Mutating a minibinder against a DUF4406 domain-containing protein

The surface covered by the binder had two parts: the side of a helix, where hydrophobic residues sat beside charged ones, and a strand running into the C-terminal loop. The target was a DUF4406 domain-containing protein, and the binder was a 66-residue helical design. All structures and binding changes here came from computational prediction, not from experiment.

Target sequence: MSKKKIYISSPITGYNLNERHKFFARIEKELTILGYKAVNPMSKPLSDSAPYTEHMKEDLRLLLGCDGIVVPNRWRCSKGCETERRVADACGIPVVGVIGEAHDLQILNAI

Starting binder: MESRRERREFRRQVRLAAIKFLPPKLSRGDRRLFFRLMERQARFRHRADPSIPVEQIVEEFGRAAQ

Here is the predicted structure of the unmutated complex.
């Protein structure tokens, strides 16, 4: 009876942090309403000021515990998103959905 | 281009099929969000393959997300 855990992958570096927190929270809310357990990497207990590599390590740890990943359609344009997608592929974590050009969540393969 | 009437009919079909997957105890705002999200997902899938009945799209999504 446990909900499927879905990791949210979207660019953070180089963006306005307040806008990114709101965006990830919106996708998290949408996944939750749809019946998933959302894993929002911006909610982890690491400070926003922690080094990038510490964020990346913890983000990958979170991803490895998930049943699926949501990726932005331009994931190749972000090193963090590209790393997450490649780790998901290597570990058999399916792409469940995409974040489209309009920043809208689109579920491709419901699990 | 889809007419206003066709958009309303599509939304109606989605909502009718989705109501059995509505999570319990949602606020009024979250109920509206649930139906809007179901319509978004159904429309995305339907545009990619118009031959799939809307009810089937909603049913498959609702079961998987349970």
């Amino acid at each position: 009876m446990s909900k499927k855990k879905i990791y949210i992958s979207s660019p953070i570096t180089g963006y306005n942090l307040n806008e990114r927190h709101k965006f990830f929270a919106r996708i998290e809310k949408e996944l939750t309403i749809l019946g998933y357990k959302a894993v929002n990497p911006m909610s982890k207990p690491l400070s926003d000021s922690a080094p990038y590599t510490e964020h990346m390590k913890e983000d990958l740890r979170l991803l490895l515990g998930c049943d699926g990943i949501v990726v932005p359609n331009r994931w190749r344009c972000s090193k963090g998103c590209e790393t997450e997608r490649r780790v998901a592929d290597a570990c058999g974590i399916p792409v469940v959905g995409v974040i489209g050009e309009a920043h809208d969540l689109q579920i491709l393969n419901a699990i | 281009m889809e007419s206003r009437r066709e958009r309303r009919e599509f939304r109606r079909q989605v909502r009718l099929a989705a109501i059995k997957f509505l999570p319990p105890k949602l606020s009024r705002g979250d109920r509206r969000l649930f139906f809007r999200l179901m319509e978004r997902q159904a429309r995305f899938r339907h545009r990619a393959d118009p031959s799939i009945p809307v009810e089937q799209i909603v049913e498959e999504f609702g079961r998987a997300a349970q």

Binder helix 2 ran across both parts, from target K29, E30, I33 and L34 to the stretch from D104 to L108. The preceding loop also touched target I33, while helix 3 reached target A110 and I111. Each step mutated the parent sequence, meaning the best design up to that point, and was compared with it. Mutations always refer to the binder.

Step 1. L26Q/F34L/R40E/F44N changed both ends of the interface. Loop residue L26 and helix 2 residue F34 had rested on target I33, R40 had formed a salt bridge with target E30, and F44 had covered target Q106 and L108. There was reason to expect much weaker binding, and the set was dropped. The model could not place this binder reliably. A glutamate facing target E30 and D104 was probably repelled, though the other mutations may have contributed.

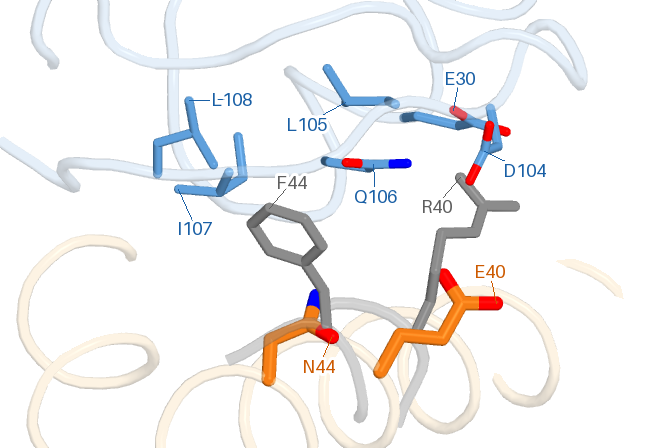
R40E and F44N near target E30, D104, Q106 and L108, with old side chains in gray, new ones in orange and target residues in blue. Here and below, any dashes link polar atoms that lie close in one sampled model; a bond that most other predictions lack is treated as absent in the text.

Step 2. D30V replaced a helix 2 aspartate that had paired with target K29 and touched target I33. It yielded a binder predicted to grip less firmly than the parent sequence, which was retained. Valine still reached target I33, but the salt bridge was gone, and binder L26, R40 and F61 lost some packing. Hydrophobic contact apparently could not replace the charge pair.

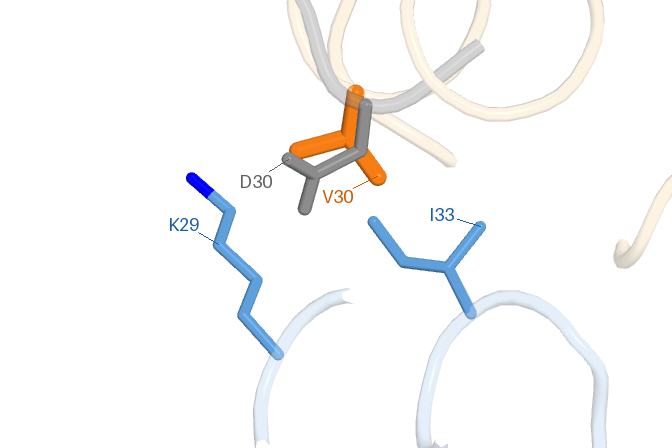
D30V beside target K29 and I33.

Step 3. L33Y/Q41K altered two helix 2 residues. Binder L33 had lain against target K29 and I33, and Q41 had hydrogen-bonded to the backbone of target L105 and I107. Judged against the parent sequence, the modelled hold was far looser, and neither mutation was kept. No dependable complex emerged. Tyrosine may have been too bulky, or lysine, which cannot accept hydrogen bonds, a poor partner for the strand.

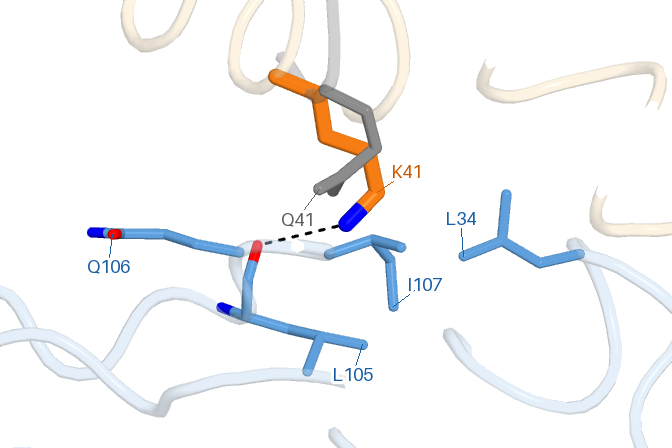
Q41K with target L34, L105, Q106 and I107.

Step 4. D30F/R40Y put aromatic rings in place of the residues that had paired with target K29 and E30. This variant ended up binding much worse in the prediction and was discarded. Its position on the target was uncertain, but removing both salt bridges was a plausible cause.

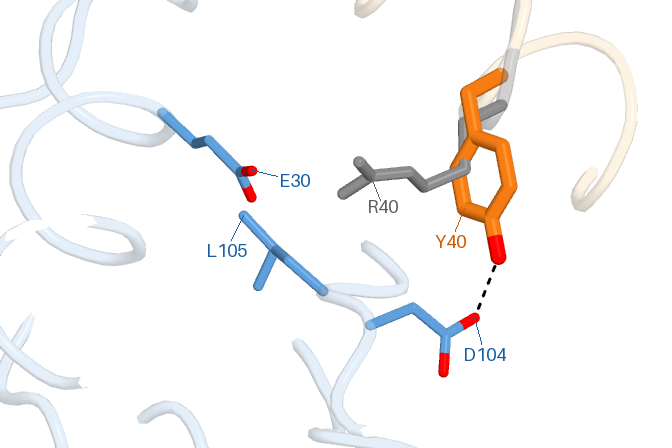
R40Y with target E30, D104 and L105.

Step 5. L37F/R40D changed a helix 2 leucine nestled among target E30, I33 and L34, along with the arginine beside target E30 and D104. Computed binding strength shrank sharply, so the parent sequence stood. With no trustworthy arrangement to inspect, crowding by the ring and repulsion of the aspartate remained guesses.

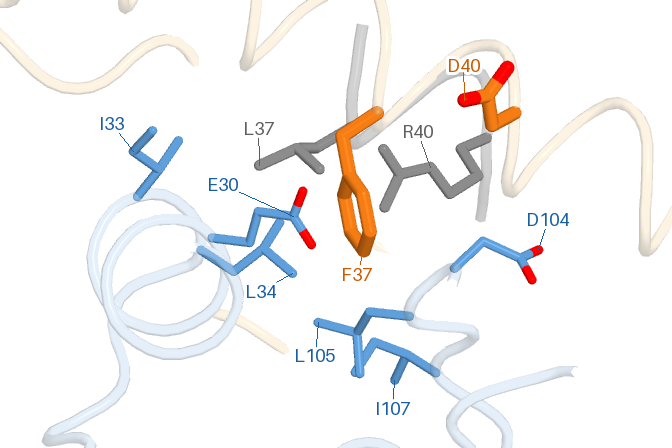
L37F and R40D among target E30, I33, L34 and D104.

Step 6. L37Y/R40H replaced the same leucine on the target helix and the same partner of target E30. Binding was expected to be far weaker, and the pair was not kept. Again the model settled on no clear complex. Histidine is shorter than arginine and mostly neutral, so it probably could not maintain the salt bridge, but its effect could not be separated from the tyrosine's.

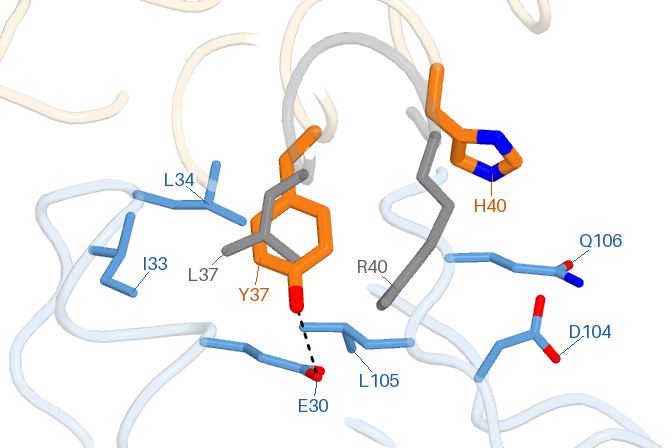
L37Y and R40H among target E30, I33, L34 and D104.

Step 7. L26F enlarged the loop residue that had leaned on target I33. It gave a binder predicted to grip more firmly, and this became the parent sequence. Phenylalanine touched the same isoleucine, while binder F61 lost contact with target L34. Since no new partner appeared, the ring may simply have covered target I33 better.

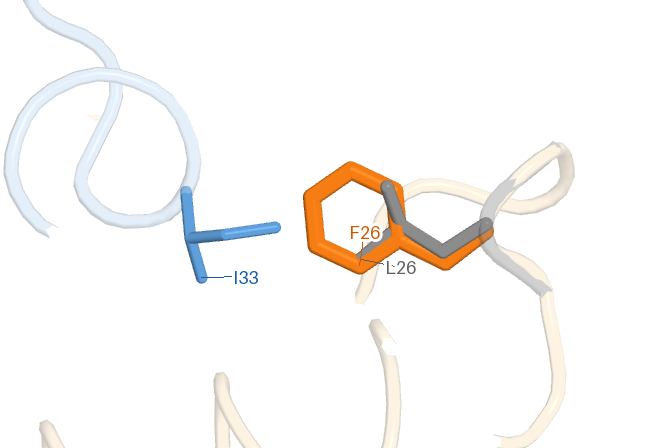
L26F next to target I33.

Step 8. D30G/F61M changed the partner of target K29 and a helix 3 ring that had rested on target I107 and A110. Against the parent sequence, the computed hold was looser, and both were dropped. Glycine only grazed target I33, and methionine kept target I107 but not A110. New packing by binder M38, A64 and A65 seemingly did not make up for these losses. The missing salt bridge was a likely contributor, as in step 2.

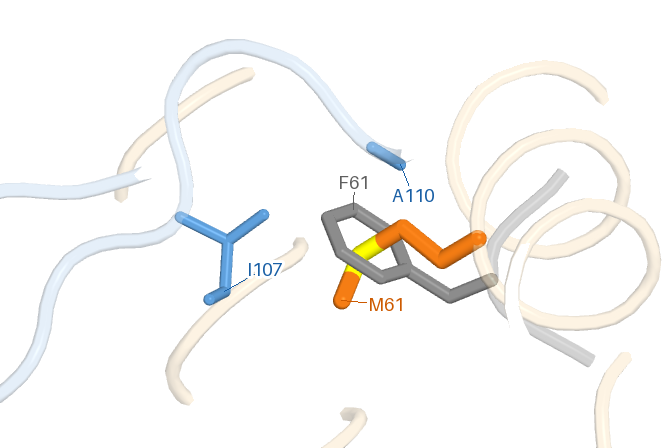
F61M beside target I107 and A110.

Step 9. F26Y/F34Y/F44L/A64L altered both rings on target I33, the ring on target Q106 and L108, and a helix 3 alanine that by then only brushed the target's loops. The variant ended up binding about as well as before in the model, and the parent sequence stayed. Both tyrosines lay on target I33, with Y26 also hydrogen-bonding to its backbone. L44 kept only target Q106, while L64 reached target Y36 and A110. Gains and losses may have cancelled.

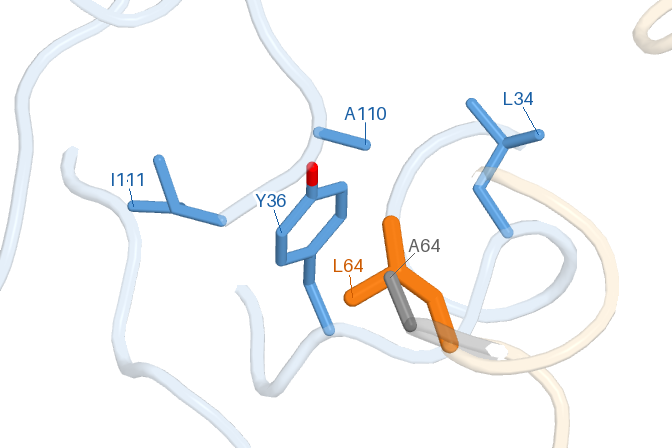
A64L among target L34, Y36, A110 and I111.

Step 10. F44L/R45N/F61I/A65I spanned helices 2 and 3. F44 had covered target Q106 and L108, F61 had covered target I107 and A110, and R45 and A65 had made only glancing contacts. Predicted binding strength fell, and the set was rejected. I65 reached target L34, but L44 lost target L108, neither N45 nor I61 made lasting contact, and binder Q41 lost its hydrogen bond to target L105. Thinner coverage of the target's C-terminal stretch was the likely cost.

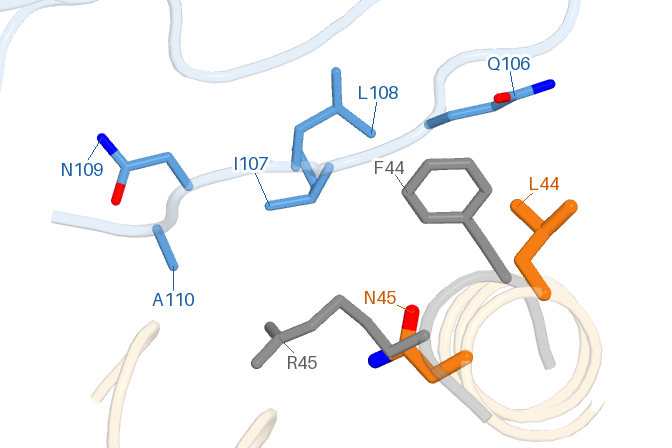
F44L and R45N along target Q106 to A110.

Step 11. F34I/Q41L replaced a ring on target I33 and the glutamine bonded to the target strand. There was reason to expect far weaker binding, so neither was carried on. No reliable binding geometry was found. A leucine side chain cannot hydrogen-bond to the strand, which may have mattered, as may the loss of the ring.

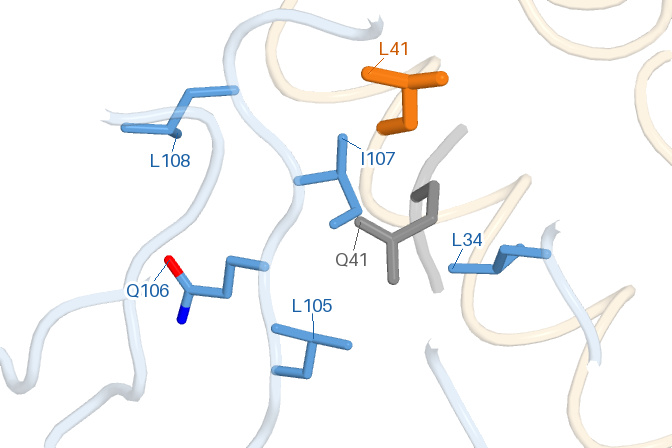
Q41L with target L34 and L105 to L108.

Step 12. D30Y exchanged the aspartate paired with target K29 for a large aromatic residue. The resulting binder was modelled as gripping much less firmly and was set aside. Tyrosine touched target I33 without the salt bridge. Binder F26 came off target I33 and binder L37 off target L34, which Q41 now touched. Besides removing the charge, the ring probably disturbed its neighbours.

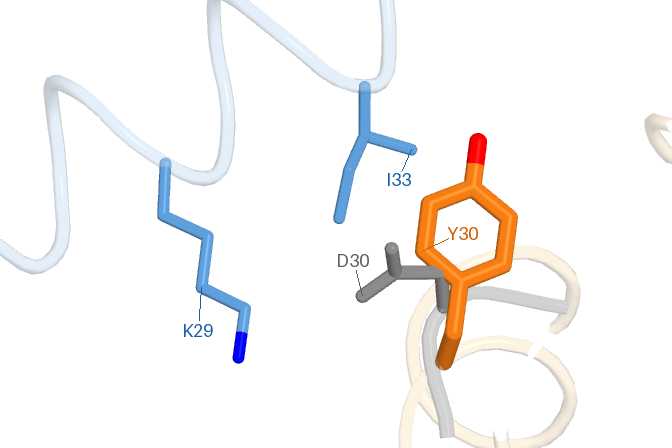
D30Y beside target K29 and I33.

Step 13. F26A/A64G trimmed the loop ring on target I33 and the alanine lightly touching the target's loops. Compared with the parent sequence, the predicted hold was far looser, and the pair was dropped. A26 had no stable contact, and G64 only skimmed target A110 and I111, although binder F61 regained target L34. Given step 7, uncovering target I33 was a likely cause, but glycine may also have destabilized helix 3.

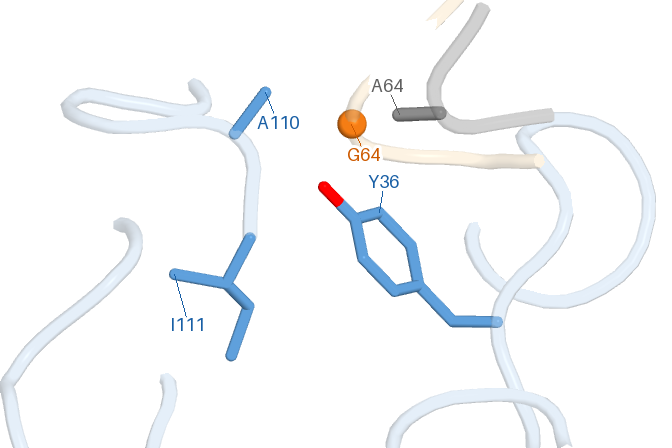
A64G near target Y36, A110 and I111.

Step 14. Q41S/R45K changed the glutamine bonded to the backbone of target L105 and I107, and an arginine one turn along that had scarcely reached target I107 to N109. The variant ended up with better computed binding and became the parent sequence. Serine kept the hydrogen bond to target I107, while lysine lay against target L108 and hydrogen-bonded to its backbone and to target N109. Binder R40, A64 and A65 also gained packing. The pair probably fitted the strand and loop more closely, though neither mutation was tested alone.

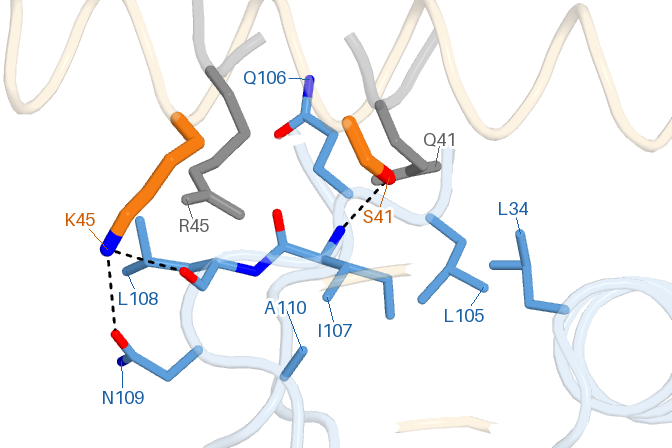
Q41S and R45K along target L105 to A110.

Step 15. R40N/S41V replaced an arginine that by then engaged target E30, D104, Q106 and the L105 backbone, and the serine bonded to target I107. Modelled binding strength shrank, and the parent sequence was kept. Asparagine made no consistent contact, and valine touched target I107 without a hydrogen bond. Losing these polar links was the likely reason.

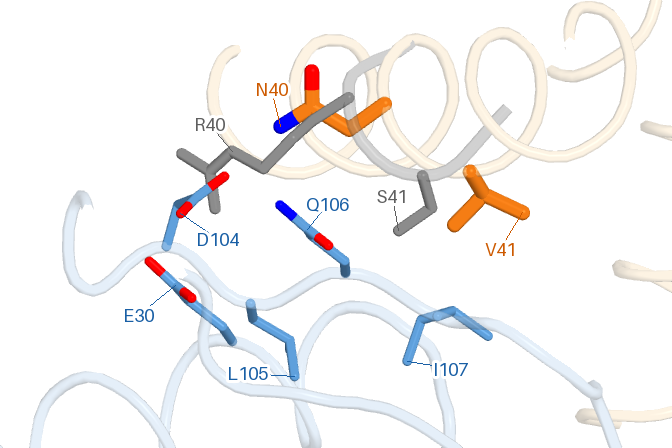
R40N and S41V with target E30 and D104 to I107.

Step 16. E39D/F44A/A48L/E55A changed the ring on target Q106 and L108, plus three residues without regular target contact: E39 and A48 in helix 2 and E55 in helix 3. Binding was expected to be stronger, and this became the parent sequence. A44 still touched target Q106, while binder L48 and F61 now met target L108. Removing the ring may have let them close around that leucine. D39 and A55 stayed off the target, so contacts did not explain any part they played.

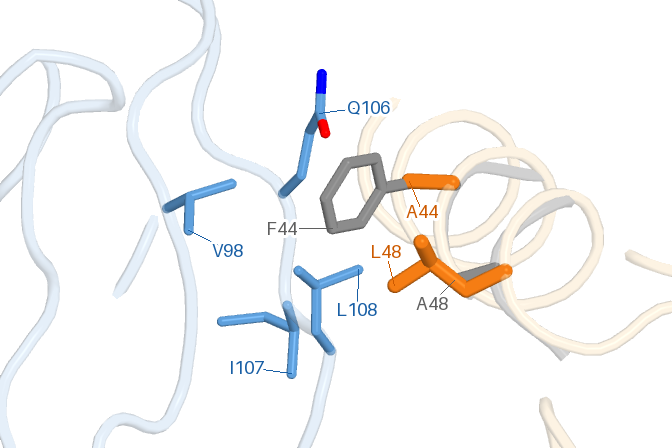
F44A and A48L near target V98, Q106, I107 and L108.

Step 17. F21Y/K25D/S41N/A64Q altered two noncontacting residues in helix 1 and the loop, the serine on target I107, and the alanine on target A110 and I111. It produced a binder predicted to grip less firmly, which was not kept. Asparagine preserved the backbone hydrogen bond, but Q64 shifted to target Y36, and binder K45 lost its packing against target L108. A poorer fit along the C-terminal loop may have been responsible.

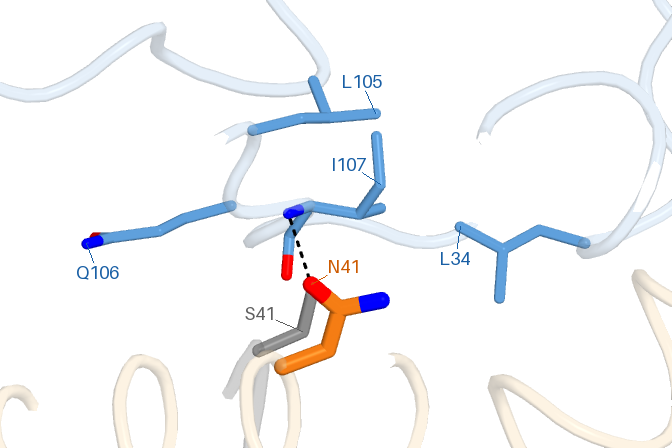
S41N with target L34, L105, Q106 and I107.

Step 18. F26Y/S41Q/L48A/A64L changed the residues resting, respectively, on target I33, I107, L108, and A110 with I111. Judged against the parent sequence, the computed hold was much looser, and the set was dropped. Y26 and Q41 added hydrogen bonds to the target backbone, L64 moved to target Y36, and binder E60 reached target A110. However, A48 and K45 no longer packed against target L108, nor R40 and A44 against target Q106. The extra hydrogen bonds apparently did not repay that lost packing.

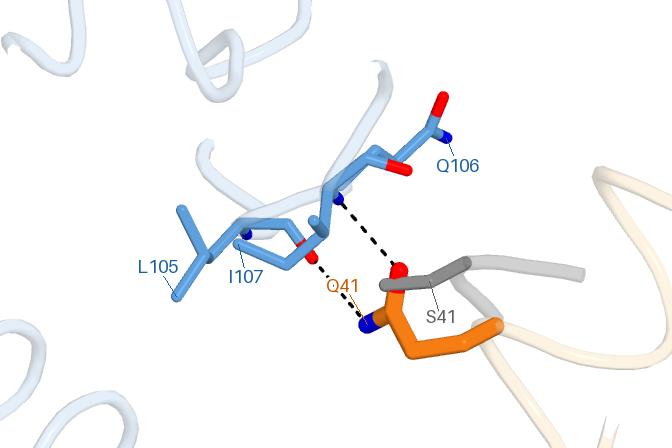
S41Q beside target L105, Q106 and I107.

The best design came from step 16. It carried L26F/E39D/Q41S/F44A/R45K/A48L/E55A and was predicted to bind far better than the starting binder.

Final binder: MESRRERREFRRQVRLAAIKFLPPKFSRGDRRLFFRLMDRSARAKHRLDPSIPVAQIVEEFGRAAQ

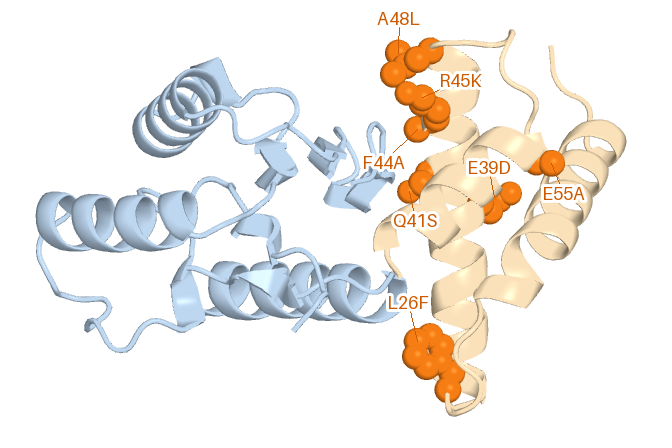
The whole final complex, with the target in pale blue, the binder in pale orange and side chains that differ from the start as orange spheres.

On the target helix, the predictions favored hydrophobic cover for I33 and L34, supplied by an aromatic residue at binder position 26 together with binder L33, F34, L37 and M38. They also favored complementary charges alongside it, with binder D30 facing target K29 and binder R40 facing target E30. Only positions 26 and 30 were tested by single mutations, so the other preferences were less certain.

Along the target strand and C-terminal loop, the favored combination was a small hydrogen-bonding serine at binder position 41, lysine at 45, and alanine at 44 paired with leucine at 48. Binder F61 covered target I107, L108 and A110, and alanine sufficed at 64. The predictions argued against giving up either salt bridge, and against combinations that put aromatic rings at binder 33 or 37, shrank 26 or 61, placed a nonpolar residue or lysine at 41, or left target L108 uncovered.